User: What is the target, and where does the binder sit on it?

Target: MIRLSPSLREQITAAAEAAYPAECCGLLTGSGQTVTRTAPSPNVTEENADNRFEVDPGLRFALMRELQKSGERIIGHYHSHPDRPARPSEYDRKMAFEPELAWVIVSVINGKAAGIAAFMADGESNGFREIELQITDSPML

Starting nanobody (VHH): QLQLVESGGGLVQAGGSMRLSCAASRNIKYYALGWHRQAPGKQRELVAKIGNSRTLYADSVKGRFTISRDNTKNTVYLQMNSLKVEDTAVYYCAAINVLTVEKYWGQGTQVTVSS

A model of the two together, with the target as the first chain:
């Protein structure tokens, strides 16, 4: 499972609505299975940016350097699905190279957040397994 | 801070066409852009919104209005065709920074459609 505070869930869904009809994306940082911060990323994909996402590699590297000091790490990423369900797309399945990272997906239907779900890549197949997304206040915050 | 300046409004006869422009004070690449309007006595309503290339239109303007953006000129446009008297309103350019979710508004431009 992965744990988000209500405030972080709201930040993710607000970013998804703001980017609509484009996809938003970003990184999730924290400790263990608990997200403590979102890091919004420009969507740097060069192809079909309204239906695909790619996190800025510069942001990823900067975050990794910053987090070495705190002991926190990148534990997942998020993106939105404009007018599509909160489930991994076929393209998402092809691009799932980091099986340790949680995938948080927000569905935005007609400009409004309609669902949010979390997944882990199945390392032996092109599939995903849904994991529990727990919305609760973080004791570390 | 992003500044937005609308231009192109004015008086037009019903059935006519008009193009609104909105110039942004800096790069709009990571902004969702849109047009809203407010008719007298009514609430401000979304007219059109554009992401990278995908668009959203209010039902009342679908097929008549076209939103577009030119990131090299930091400009968003609203082409309004087949104008109706009920399209009379102040039209506002809007931008949302997709990273910070901060919203920015222009001062508005009056569009008046006479019969």

Advisor: The target is an MPN domain-containing protein from Alphaproteobacteria, or possibly one domain of it. The site centres on a helical stretch from Ala14 to Ala19, the following loop from Tyr20 to Ala22, and a neighbouring patch of Pro40, Ser41 and Pro42. Numbering is sequential along each chain and follows no antibody scheme. All structures and binding effects here, however plausible, are computed rather than measured.

User: What do Lys49Asp and Asn52His do in the binder's CDR2?

Advisor: Lys49 hydrogen-bonds to the target's backbone at Glu17, Ala18 and Tyr20, while Asn52 rests against target Ala49 and makes a backbone hydrogen bond to Asp50. The design ranks far lower than the start and has no reliable pose. Aspartate cannot donate lysine's hydrogen bonds, a plausible cause, though histidine may contribute.

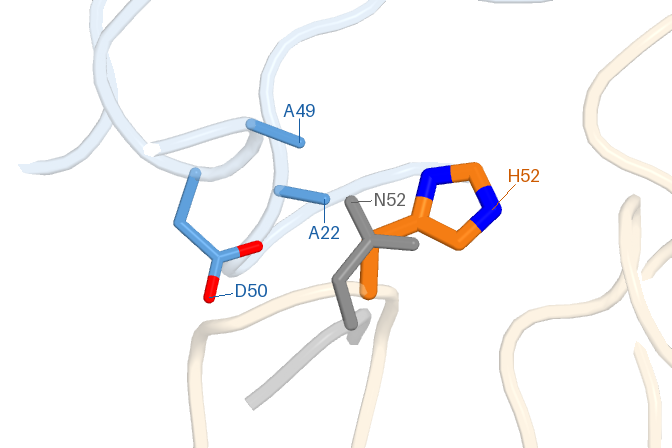
Asn52His is overlaid on the earlier pose, with the old side chain gray, the new one orange and target Ala22, Ala49 and Asp50 blue. Dashes in these pictures mark polar contacts in a single prediction; the discussion ignores those that don't recur across predictions.

User: What about Arg54Lys with Val101Pro?

Advisor: Arg54, in CDR2, touches target Pro21, hydrogen-bonds to Asp50 and Pro82, and forms a salt bridge with Asp83. Val101, in CDR3, covers target Ala14, Ala15 and Ala18. The pair is predicted to be very harmful, and no clear binding mode emerges. Proline may distort CDR3, or lysine may fail to sustain arginine's bonds.

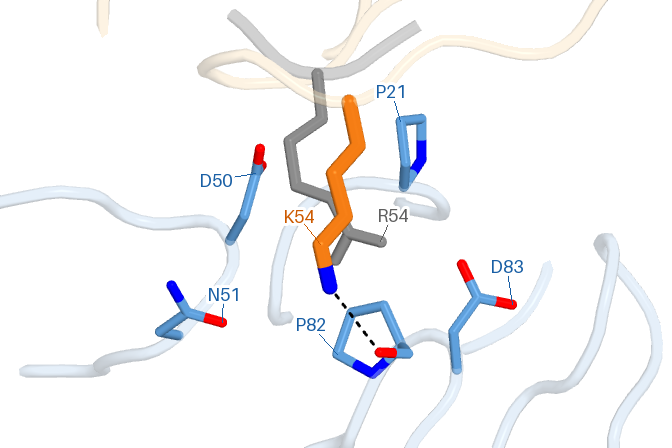
Arg54Lys is shown with target Pro21, Asp50, Asn51, Pro82 and Asp83.

User: And Ile96Val alone?

Advisor: Ile96, in CDR3, lies against target Ala18. The substitution is predicted to impair binding greatly, leaving the binder's placement uncertain. Losing a methyl group could loosen the fit, but the contacts do not explain so large an effect.

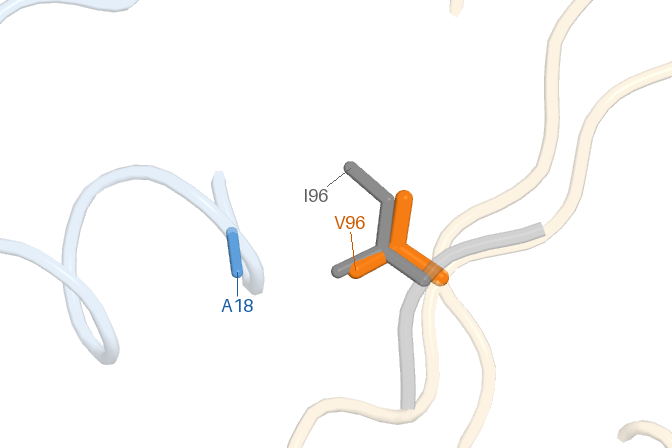
Ile96Val is shown beside target Ala18.

User: How do Val98Met and Val101Lys fare?

Advisor: Both CDR3 valines face the target helix, Val98 at Ala19 and Val101 at Ala14, Ala15 and Ala18. This design is much less likely to bind, by the model, and lacks a dependable pose. Longer side chains, one of them charged, may fit poorly against these small, nonpolar alanines.

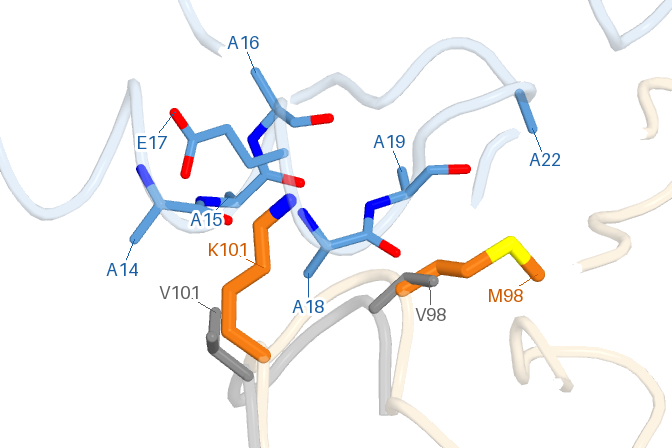
Val98Met and Val101Lys are overlaid on the earlier pose near target Ala14 through Ala19.

User: What happens with Leu99Ile?

Advisor: Leu99, in CDR3, spans target Pro40, Ser41 and Pro42. The design ranks far lower, so the start remains the best design so far. No trustworthy contacts emerge, but isoleucine branches closer to the backbone, which may suit this patch less well.

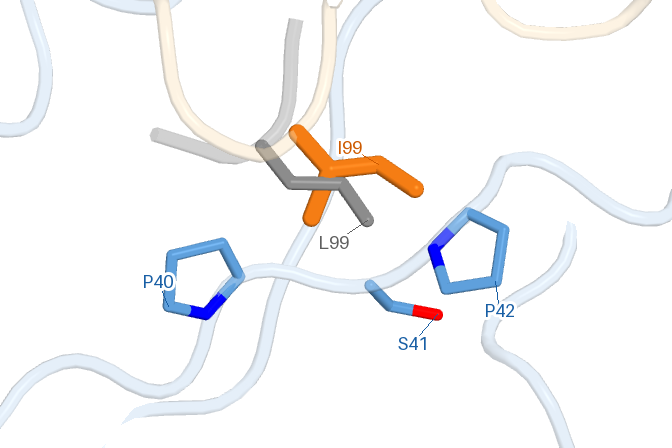
Leu99Ile is shown with target Pro40, Ser41 and Pro42.

User: What about Asn52Gly together with Ile96Val?

Advisor: Asn52 contacts target Ala49 and Asp50, and Ile96 meets target Ala18. The pair is predicted to improve binding, and both substitutions carry forward. Gly52 only grazes target Ala22, Val96 still meets Ala18, and binder Ser53 and Arg54 lose their backbone hydrogen bonds to target Asp50. Since Ile96Val alone ranks far lower, glycine appears responsible, perhaps by letting CDR2 relax into a different shape.

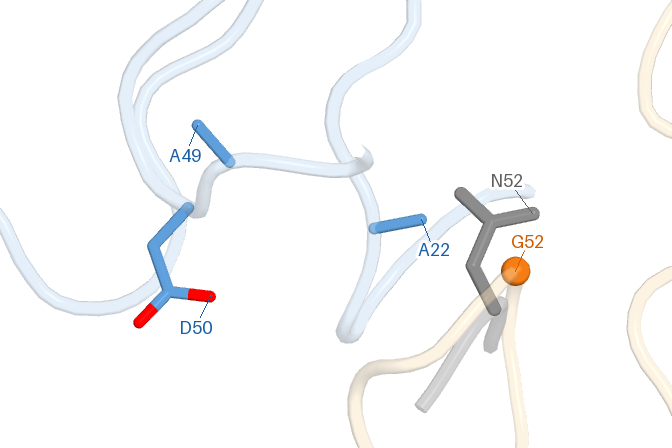
Asn52Gly is shown with target Ala22, Ala49 and Asp50.

User: From there, what do Arg54Lys and Val96Ile do?

Advisor: Arg54 now touches target Pro21 and Asp50, hydrogen-bonds to the Pro21 backbone and keeps its salt bridge to Asp83. Val96 sits on target Ala18. The design ranks higher and becomes the best design so far. Lys54 retains only the packing against Pro21, and the restored Ile96 meets Ala18. A fuller fit on the helix may outweigh the lost polar bonds, but neither substitution is isolated here.

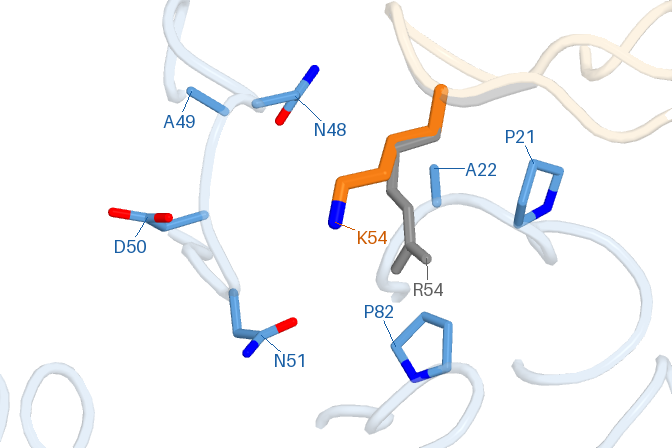
Arg54Lys is shown among target residues including Pro21, Asp50 and Pro82.

User: How about Ser53Asn and Leu99Val?

Advisor: Ser53, in CDR2, brushes target Asn48, and Leu99 covers target Pro40 through Pro42. The combination is predicted to be harmful. Asn53 makes only faint contact with target Glu47 and Asn48, while Val99 keeps both prolines but loses Ser41. Valine may be too short to fill the patch.

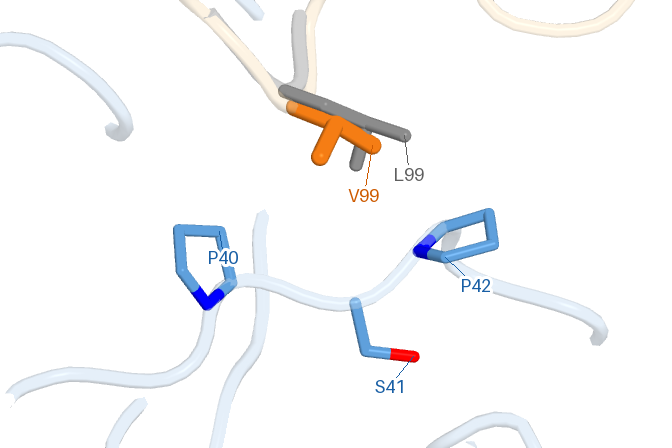
Leu99Val is shown with target Pro40, Ser41 and Pro42.

User: And Ser53Gly with Val101Pro?

Advisor: Ser53 lies at the edge of target Asn48, and Val101 now rests on target Ala14 and Ala18. The design ranks far lower, without a well-defined complex. Both designs containing Pro101 fare badly, suggesting that its rigid ring disturbs CDR3, although each carries another substitution.

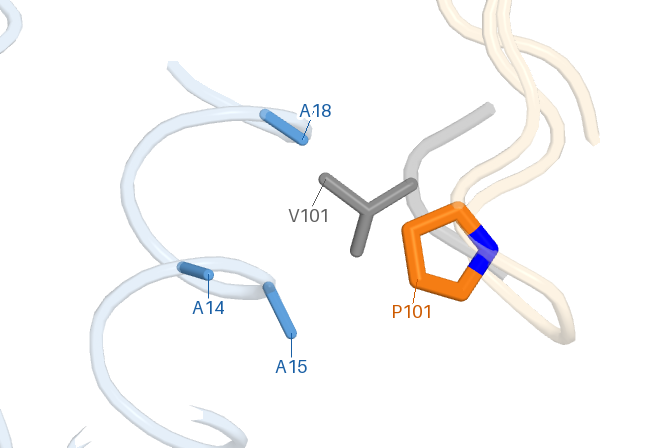
Val101Pro is shown with target Ala14, Ala15 and Ala18.

User: What do Ser53Thr and Thr55Phe do?

Advisor: These CDR2 residues make marginal contact, Ser53 with target Asn48 and Thr55 with target Pro21. The pair is predicted to be harmless but brings no gain, and is not kept. Thr53 has no consistent partner and Phe55 only skims Pro21, so both probably lie outside the main interface.

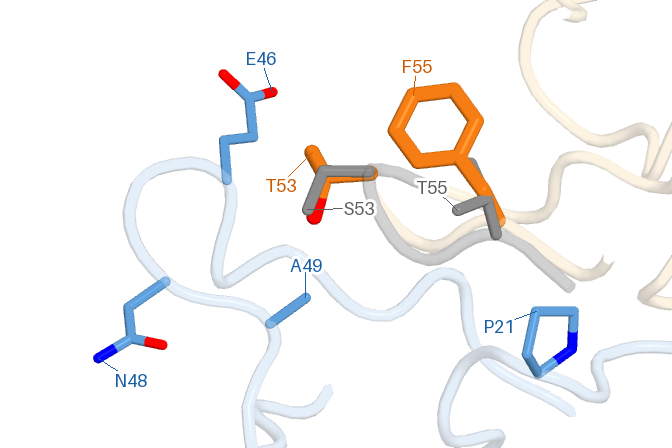
Ser53Thr and Thr55Phe are shown with target Pro21, Glu46, Asn48 and Ala49.

User: What about Gly52Trp and Lys54Trp?

Advisor: Gly52 lightly touches target Ala22 and Asn48, and Lys54 leans on target Pro21. By the model, this design is far less likely to bind. It finds no convincing pose, perhaps because two bulky rings crowd the target loop or because CDR2 loses glycine's flexibility.

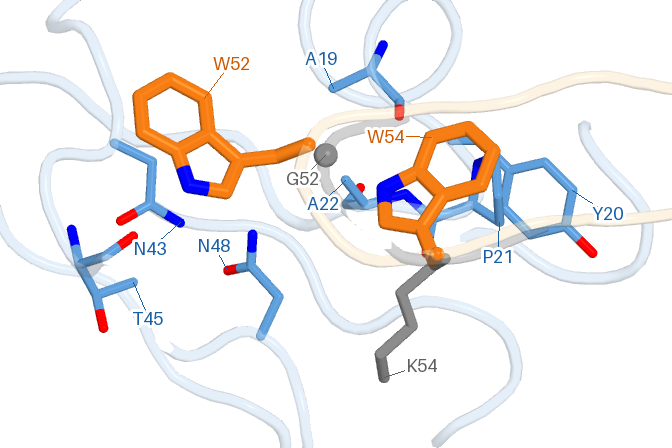
Gly52Trp and Lys54Trp are overlaid on the earlier pose near target residues including Pro21, Ala22 and Asn48.

User: How does Thr55Trp with Leu99Ile compare?

Advisor: Thr55 grazes target Pro21, and Leu99 lies across target Pro40 through Pro42. The design ranks lower than the best design so far. Trp55 and Ile99 keep the same partners, so the contacts do not explain the drop. Isoleucine's shape is a reasonable suspect, given its earlier result alone.

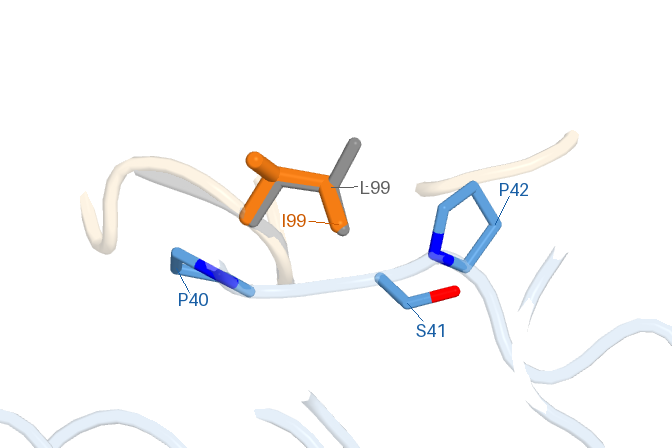
Leu99Ile is shown beside target Pro40, Ser41 and Pro42.

User: What happens in CDR1 with Tyr30Asp and Ala32Gly?

Advisor: Tyr30 rests against target Pro42, and Ala32 just reaches target Ala18. The substitutions are predicted to impair binding severely, and the pose becomes uncertain. Aromatic rings pack well on proline, so aspartate probably gives up a useful contact, while glycine may also loosen the loop.

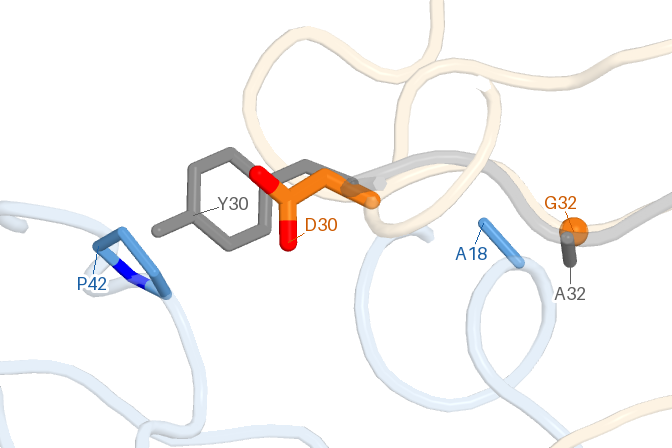
Tyr30Asp and Ala32Gly are shown with target Ala18 and Pro42.

User: And Leu99Phe by itself?

Advisor: Leu99 covers target Pro40, Ser41 and Pro42. This substitution is predicted to be harmful. Phe99 touches the same residues, and binder Lys54 even gains a hydrogen bond to target Asn51. The contacts alone do not account for the result, but a flat ring may fit less snugly than leucine.

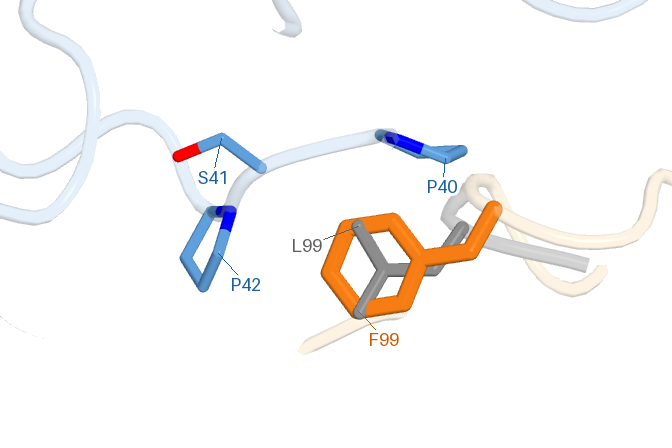
Leu99Phe is shown with target Pro40, Ser41 and Pro42.

User: What about Leu56Asn with Leu99Ile?

Advisor: Leu56, in CDR2, lies against target Tyr20 and Pro21, and Leu99 against target Pro40 through Pro42. The design ranks far lower and cannot be placed reliably. Polar asparagine may be a poor match for the Tyr20 and Pro21 rings, but Leu99Ile could explain the loss on its own.

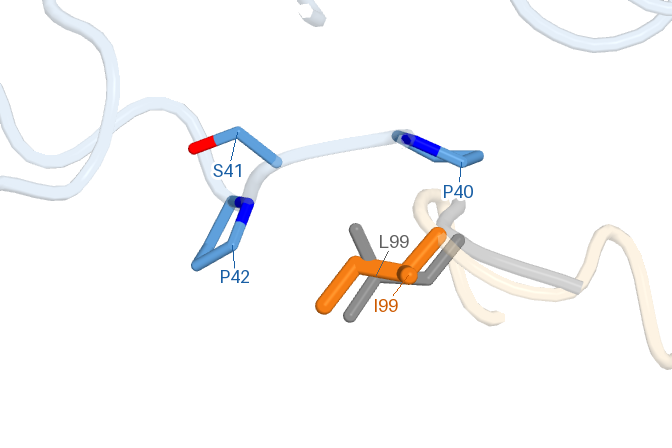
Leu99Ile is drawn with target Pro40, Ser41 and Pro42.

User: How do Ala32Met and Thr55Leu fare?

Advisor: Ala32 has only slight contact with target Ala18, as does Thr55 with target Pro21. The pair is predicted to be very harmful. Met32 presses on target Ala19, and Leu55 still skims Pro21. Binder Lys54 gains contact with target Ala22, but binder Lys49 loses its hydrogen bond to the target's Glu17 backbone. Methionine's bulk may shift the binder along the helix.

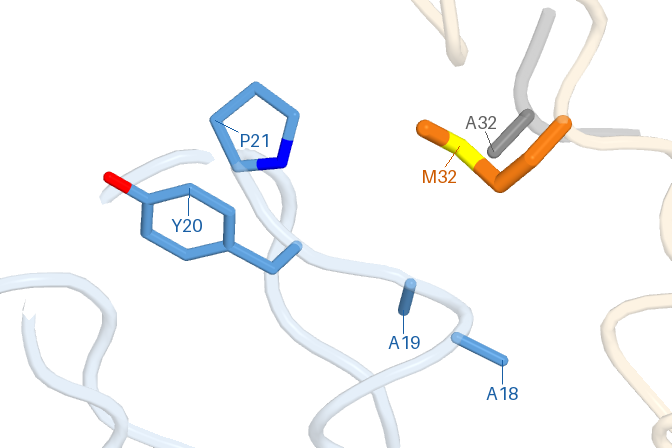
Ala32Met is shown with target Ala18, Ala19, Tyr20 and Pro21.

User: What do Lys54Gln and Leu99Phe do together?

Advisor: Lys54 sits against target Pro21, and Leu99 against target Pro40 through Pro42. Binding is much less likely, by the model, and no clear pose results. The drop exceeds that of Leu99Phe alone, suggesting that lysine's charge or longer nonpolar stem matters, at least alongside Phe99.

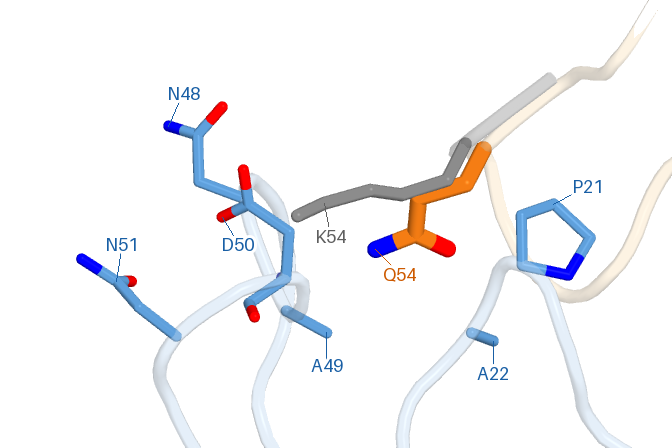
Lys54Gln is shown with target Pro21, Ala22 and Asn48 through Asn51.

User: What about Leu56Ala?

Advisor: Leu56 contacts target Tyr20 and Pro21. The substitution is predicted to be helpful and is kept. Ala56 touches both residues with just a methyl group, so it may let the surfaces settle together with less crowding while keeping the contact nonpolar.

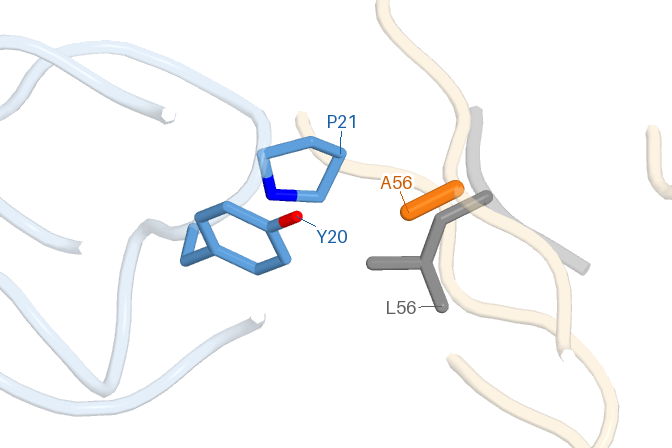
Leu56Ala is shown with target Tyr20 and Pro21.

User: Which design is best overall?

Advisor: The one carrying Asn52Gly, Arg54Lys and Leu56Ala, with Ile96 restored. It ranks far higher than the start, and its interface is predicted with confidence.

Final design: QLQLVESGGGLVQAGGSMRLSCAASRNIKYYALGWHRQAPGKQRELVAKIGGSKTAYADSVKGRFTISRDNTKNTVYLQMNSLKVEDTAVYYCAAINVLTVEKYWGQGTQVTVSS

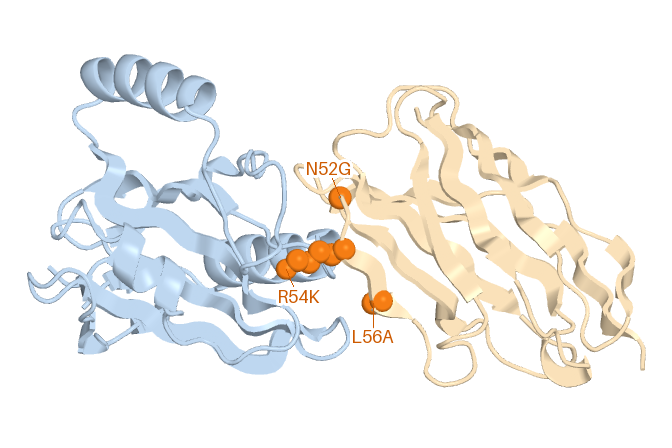
The whole complex shows the target in pale blue and the binder in pale orange, with side chains that differ from the start as orange spheres.

User: What does this target want from a binder?

Advisor: The predictions favor a close, largely nonpolar fit. Binder Ile96, Val98 and Val101 supply compact aliphatic side chains for the target's helical alanines. Binder Leu99 covers target Pro40 through Pro42, with the ring of binder Tyr30 also on Pro42. Binder Lys49 provides the polar anchor, donating hydrogen bonds to the target backbone where the helix ends.

Near target Tyr20 and Pro21, they favor a trimmed CDR2, with flexible glycine at 52 and small, nonpolar alanine at 56. Lysine serves at 54, though its advantage over arginine is never isolated. Binder positions 53 and 55 appear peripheral.

The predictions argue against isoleucine or phenylalanine at binder position 99, and against valine at 96 in the starting context. With less certainty, because the substitutions come in pairs, they also disfavor valine at 99, aspartate at 30 or 49, proline or lysine at 101, and added bulk at 32, 52 or 54.